User: Which surface of the target, a YwbE family protein, does this nanobody cover?
Target: MGPERQATTRSAIKAGITVDVVQKQDQRSGTLTRGVVSAILTNSATHPHGIKVRLTDGRVGRVQAIINTGADAGQKS
Starting nanobody: QVQLVESGGGLVQAGGSLRLSCTASGRTSSIYRVAWFRQAPGKEREFLATVFWSSGRTYYMDSVKGRFTISRDKGKNTVYLQMDSLKPEDTAVYYCTADTRESLKWIYWGQGTQVTVSS

Co-folded model of the target and the binder:
């Protein structure tokens, strides 16, 4: 499975990781919002448009990229 | 500090194909994503697809999914848009654009390349 499956796979996402999400109002512009996951809102094991999460500031969106999982900051180059 | 230049536009008959290229120069290590937009006369600019520079992960709007493929070649600092099954309504100026990890907004834009699909 390719790297994009991680944003679409519930088990790859947990509270406390930093992600980039697309909010519903941003789907047509492609704008991303960065935040820390506080809750996972998708119940299914996968979702083709990304796992829906709530961020710690209350904003909701679908994960498009996982930025770090605690120790992964160096993988963004 | 990133420059983007599109190429590959032109005239093509309906049902045909074109491949657009977007070559980046300057501080290309700062690029987070590259995207394609288009703008037809009298219409608003439309987001089409994006690719994450590092991972190669892609996202498409429903209007082009299955017909357009975005990809990137990091060695050539180039992003492609393969456009298949072209329709007259795909006629537009096509723009590549990039964001950075800091901006998360489309801040670098190319000049655009014209695509004209004749019936």

Advisor: It covers the target's Asp20, the stretch from Gln27 to Arg34, Gln64 and Ala65, and Glu4 near the N-terminus. Numbering is sequential along each chain, rather than an antibody scheme. All structures and binding outcomes here are computed, not measured.

User: The binder's Phe52, in CDR2, packs against the target's Leu32, Gln64 and Ala65. What does Phe52→Ile do to affinity?

Advisor: It sharply reduces predicted affinity, and no reliable pose emerges. A shorter, branched side chain probably cannot cover this patch as the flat ring does.

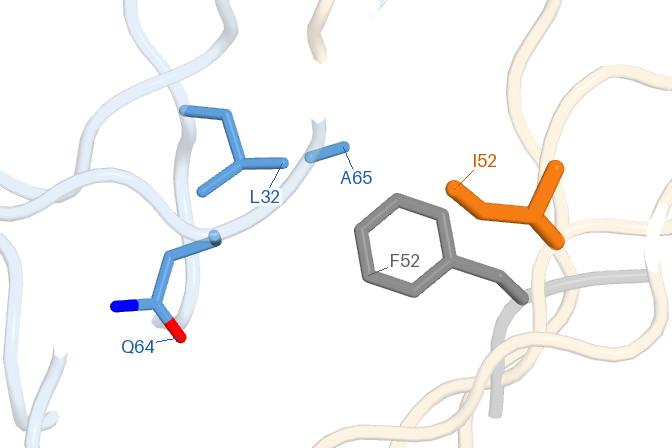
Phe52→Ile beside target Leu32, Gln64 and Ala65, with the old side chain gray, the new one orange and target residues blue. Only one of the repeated predictions is pictured each time, with dashes for its possible hydrogen bonds; a bond that most other predictions lack is treated as absent in the text.

User: Arg101, in CDR3, sits near the target's like-charged Arg34. Does Arg101→Leu bind more tightly than the running best?

Advisor: No, predicted binding is essentially unchanged. Leucine removes the charge and hydrogen-bonds to Arg34 through its backbone, so any repulsion seems to cost little.

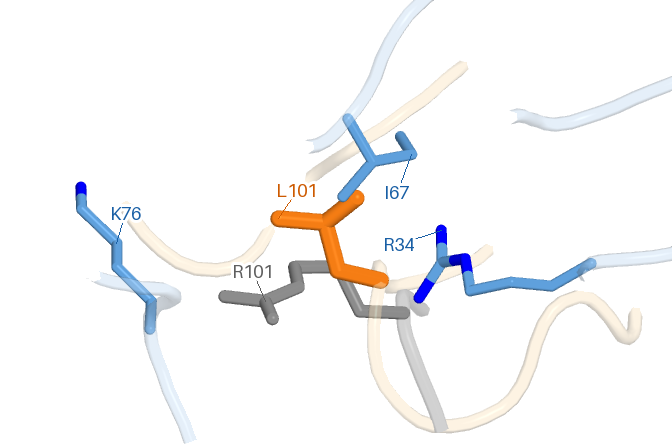
Arg101→Leu with target Arg34, Ile67 and Lys76.

User: How does Arg101→Leu/Ser103→Asp compare? Ser103, also in CDR3, has no lasting target contact.

Advisor: It closely matches the running best in the predictions. Leu101 makes the same backbone bond, and Asp103 finds no steady partner for its charge.

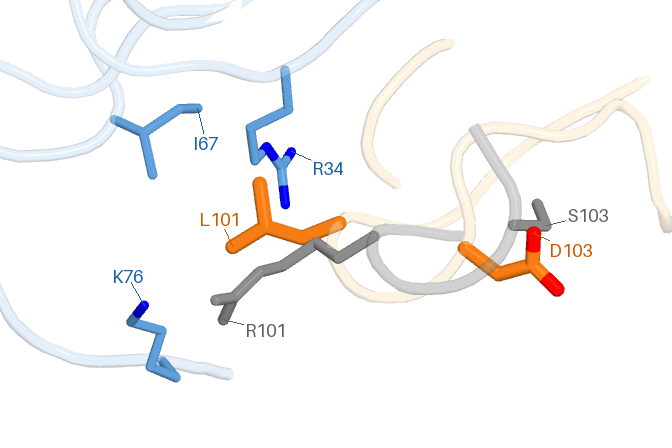
Arg101→Leu/Ser103→Asp with target Arg34, Ile67 and Lys76.

User: Arg57, in CDR2 with Phe52, rests against the target's Glu4 and hydrogen-bonds to its Gln64 backbone. Is binding worse or better with Phe52→Leu/Arg57→His?

Advisor: Far worse, as modelled, with no dependable pose. Losing the ring again is a plausible cause, but this design cannot separate the substitutions.

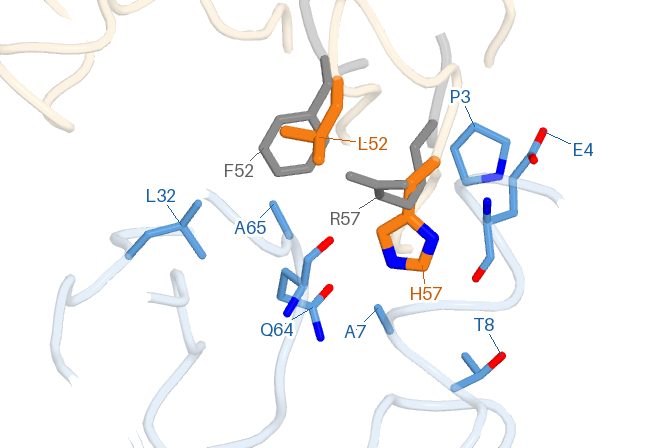
Phe52→Leu/Arg57→His with target Glu4, Leu32, Gln64 and Ala65.

User: Ser54, in CDR2, makes no steady target contact. What does Ser54→Ala do?

Advisor: It leaves predicted affinity about the same. Alanine also stays clear of the target, suggesting that the hydroxyl is dispensable.

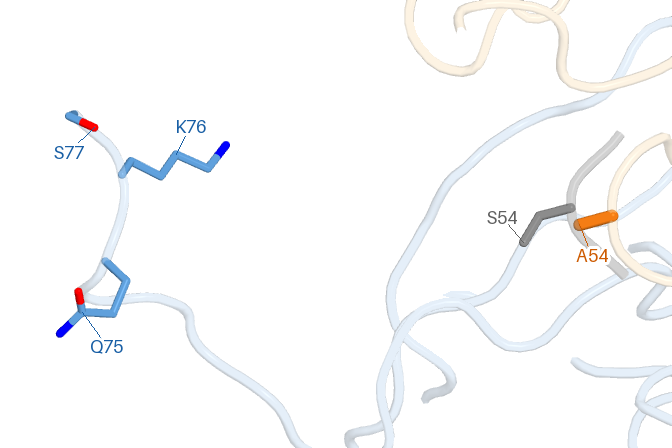
Ser54→Ala with target Gln75, Lys76 and Ser77.

User: Does Arg57→Asn, replacing the side chain that meets the target's Glu4 and Gln64, tighten binding?

Advisor: No, computed binding hardly moves. Asparagine loses those contacts and only grazes the target's Arg5, so they appear to contribute little.

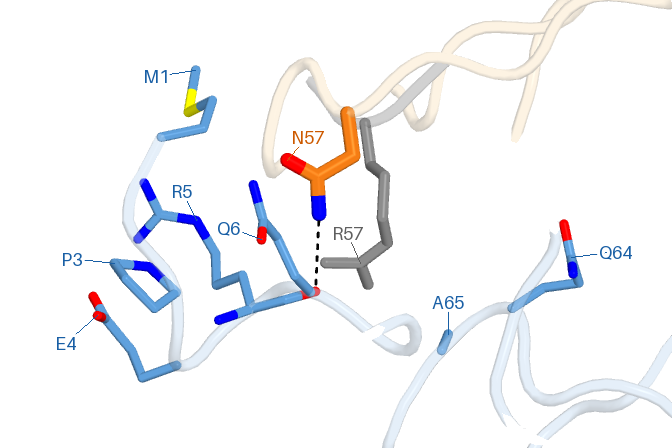
Arg57→Asn with target Glu4, Arg5 and Gln64.

User: Leu104, in CDR3, lies against the target's Arg34. How does Leu104→Trp compare with the running best?

Advisor: It falls far short in predicted affinity and yields no convincing pose. Tryptophan can stack on arginine, but may be too bulky for this space.

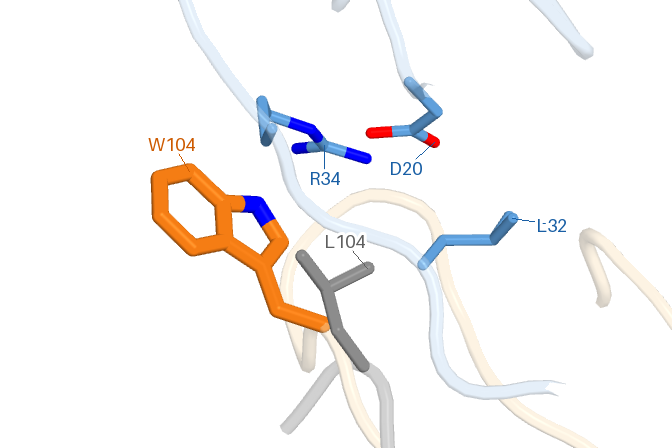
Leu104→Trp with target Asp20, Leu32 and Arg34.

User: Is binding worse or better with Arg57→Leu, at the position contacting the target's Glu4 and Gln64?

Advisor: Neither, by prediction. Leucine merely brushes the target's Glu4 and Arg5. Since polar and hydrophobic replacements both serve, this position seems not to need a charge.

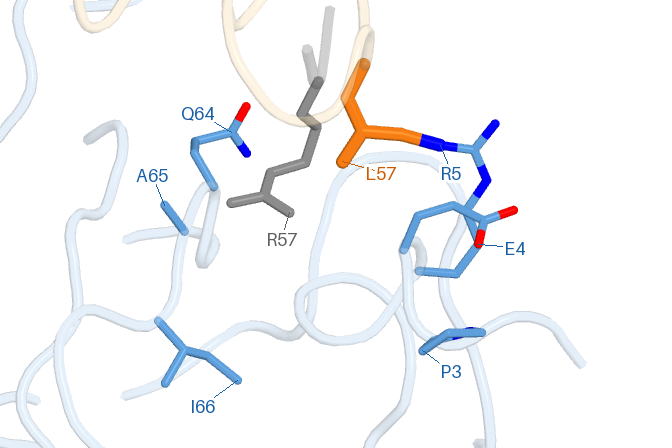
Arg57→Leu with target Glu4, Arg5 and Gln64.

User: What does Ser54→Gly do, removing a side chain with no regular target contact?

Advisor: Expected affinity stays about level. Glycine makes no steady contact either, and any added flexibility appears unimportant.

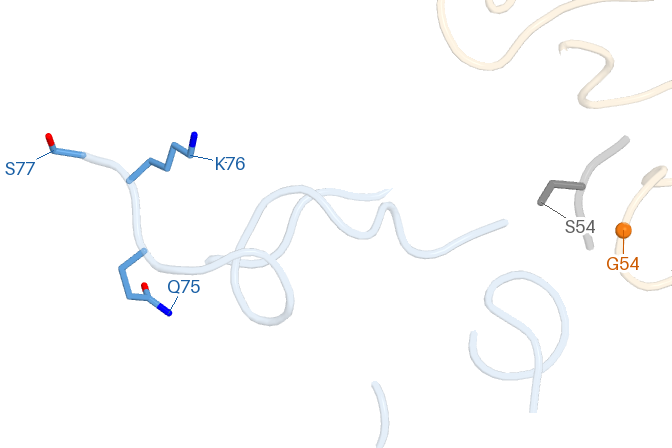
Ser54→Gly with target Gln75, Lys76 and Ser77.

User: Arg33, in CDR1, hydrogen-bonds to the target's Gly30 backbone and leans on its Leu32. Does Arg33→Lys bind more tightly?

Advisor: No, predicted binding is much weaker, without a trustworthy pose. Lysine keeps the charge, so arginine's reach and flat, hydrogen-bonding guanidinium group are probably what count.

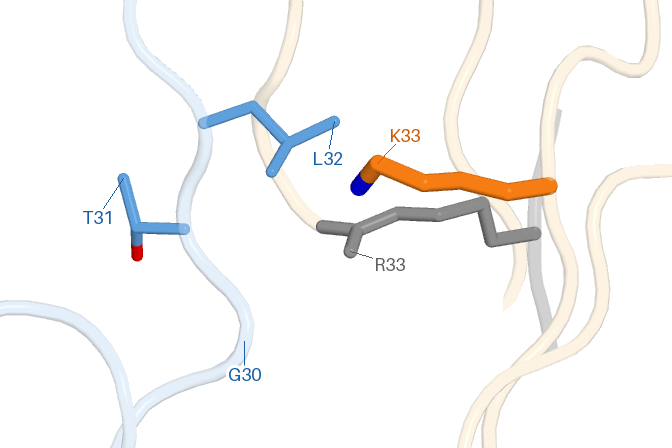
Arg33→Lys with target Gly30, Thr31 and Leu32.

User: How does Ser54→Ala/Arg101→Leu compare, pairing the contact-free serine with the arginine near the target's Arg34?

Advisor: Its modelled affinity is close to that of the running best, still the starting nanobody. Ala54 stays uninvolved and Leu101 makes its backbone bond, just as each does alone.

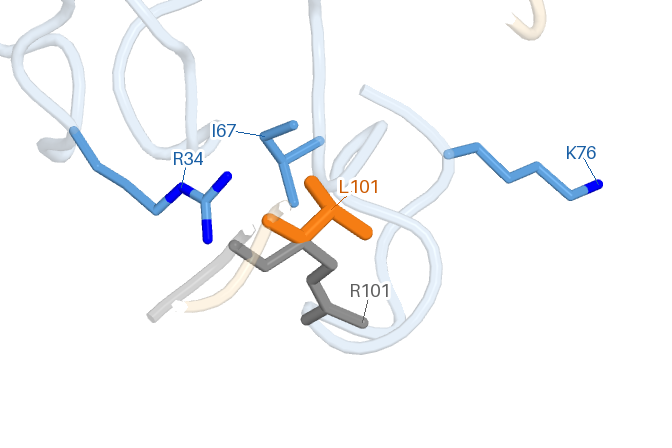
Arg101→Leu with target Arg34 and Ile67.

User: Tyr32, in CDR1, both packs against and hydrogen-bonds to the target's Asp20, while Arg57 meets Glu4 and Gln64. Is binding worse or better with Tyr32→Val/Arg57→Val?

Advisor: Much worse in the prediction, with no credible pose. Position 57 tolerates asparagine and leucine, so suspicion falls on losing tyrosine's ring and hydroxyl, though neither valine is tested alone.

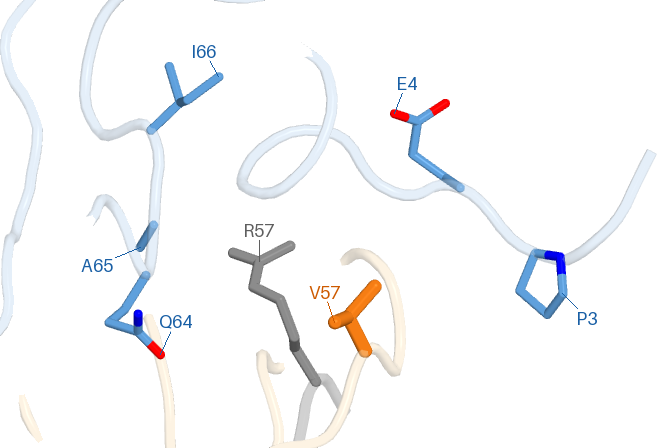
Arg57→Val with target Glu4, Gln64 and Ala65.

User: Ser55, in CDR2, just skims the target's Pro3. What does Ser55→Gly do to affinity?

Advisor: It raises predicted affinity, and this design becomes the running best. The Gly55 backbone hydrogen-bonds to the target's Glu4. Glycine's conformational freedom may let the loop turn toward that residue.

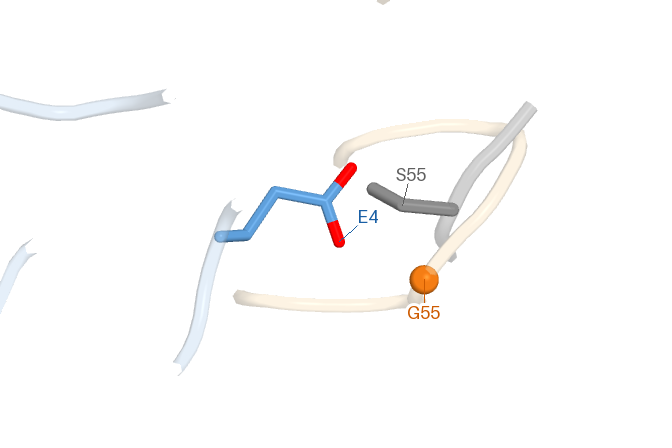
Ser55→Gly with target Glu4.

User: In this design, CDR3's Asp99 has no steady target contact, and Arg101 hydrogen-bonds through its backbone to the target's Arg34. Does adding Asp99→Asn/Arg101→Leu tighten binding?

Advisor: Yes, it is predicted to bind more tightly, and both substitutions join Gly55 in the running best. The contacts do not explain why: Asn99 gains none, and Leu101 keeps the backbone bond. Arg101→Leu alone is neutral on the starting nanobody, but neither substitution is isolated on this background.

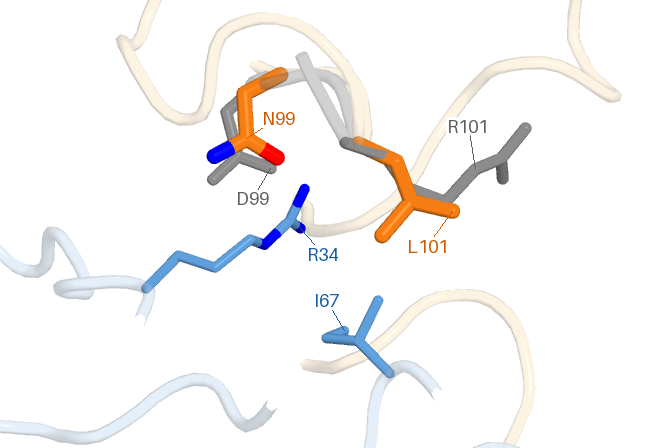
Asp99→Asn/Arg101→Leu with target Arg34 and Ile67.

User: Phe52 now touches the target's Glu4, Leu32, Gln64 and Ala65. Trp106, in CDR3, hydrogen-bonds to the target's Ser29 backbone and covers Gly30. How does Phe52→Met/Trp106→Gly compare?

Advisor: It falls far below the running best in computed affinity, and the pose shifts. Met52 retains only Glu4, and Gly106 scarcely reaches Arg34. The binder's Gly56 and Arg57 lose their hold on Glu4, while its Tyr32 settles against Leu32 and Ala65 and its Phe37 against Gly30. These new contacts apparently cannot replace two aromatic side chains, though the blame cannot be apportioned.

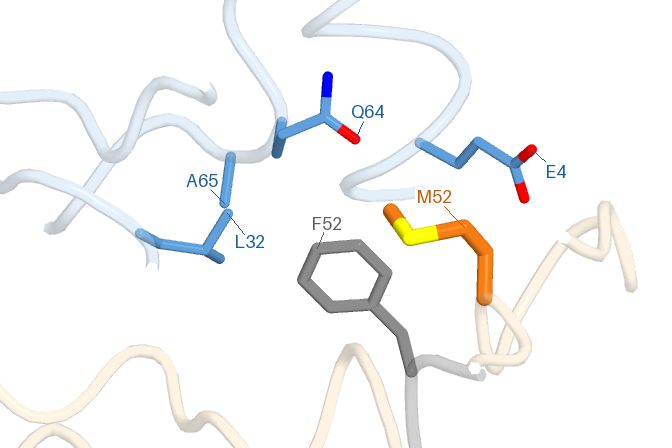
Phe52→Met with target Glu4, Leu32, Gln64 and Ala65.

User: Ser54 now lightly touches the target's Gly2, Pro3 and Glu4. Is binding worse or better with Ser54→Tyr?

Advisor: Better, as predicted, so the substitution is kept. Tyr54 only grazes Glu4, and the binder's Phe52 loses contact with the target's Leu32, so the contacts offer no clear reason.

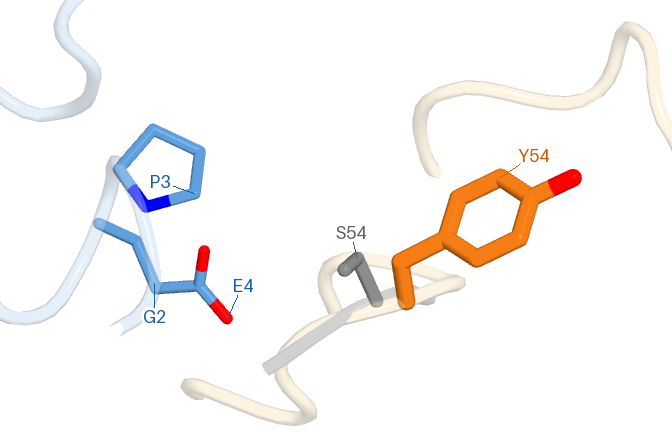
Ser54→Tyr with target Gly2, Pro3 and Glu4.

User: Which design is best overall?

Advisor: The one carrying Ser54→Tyr/Ser55→Gly/Asp99→Asn/Arg101→Leu. Its predicted binding is far better than the starting nanobody's, with moderate confidence in the modelled interface.
Final nanobody: QVQLVESGGGLVQAGGSLRLSCTASGRTSSIYRVAWFRQAPGKEREFLATVFWYGGRTYYMDSVKGRFTISRDKGKNTVYLQMDSLKPEDTAVYYCTANTLESLKWIYWGQGTQVTVSS

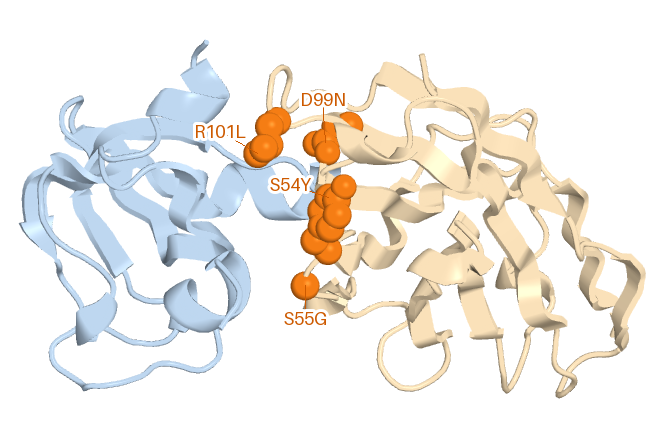
The whole final complex, with the target pale blue, the binder pale orange and side chains that differ from the start as orange spheres.

User: What does this target want from a binder?

Advisor: The predictions favor arginine at binder position 33, reaching the target's Gly30 backbone and Leu32; phenylalanine at 52, over Glu4, Gln64 and Ala65; and leucine at 104, against Asp20 and Arg34. They also favor keeping Tyr32 on the target's Asp20 and Trp106 on Ser29 and Gly30, though that evidence comes from paired substitutions. The framework's Phe47 and Met61 pack around the target's Arg28 but are untested.

The predicted gains come from glycine at 55, whose backbone joins that of Gly56 in bonding to the target's Glu4, from tyrosine at 54, and from Asn99 with Leu101. Position 57 appears permissive. The changes to avoid, by these predictions, are lysine at 33, the bulk of tryptophan at 104, and trading the aromatic contacts, especially Phe52, for non-aromatic side chains.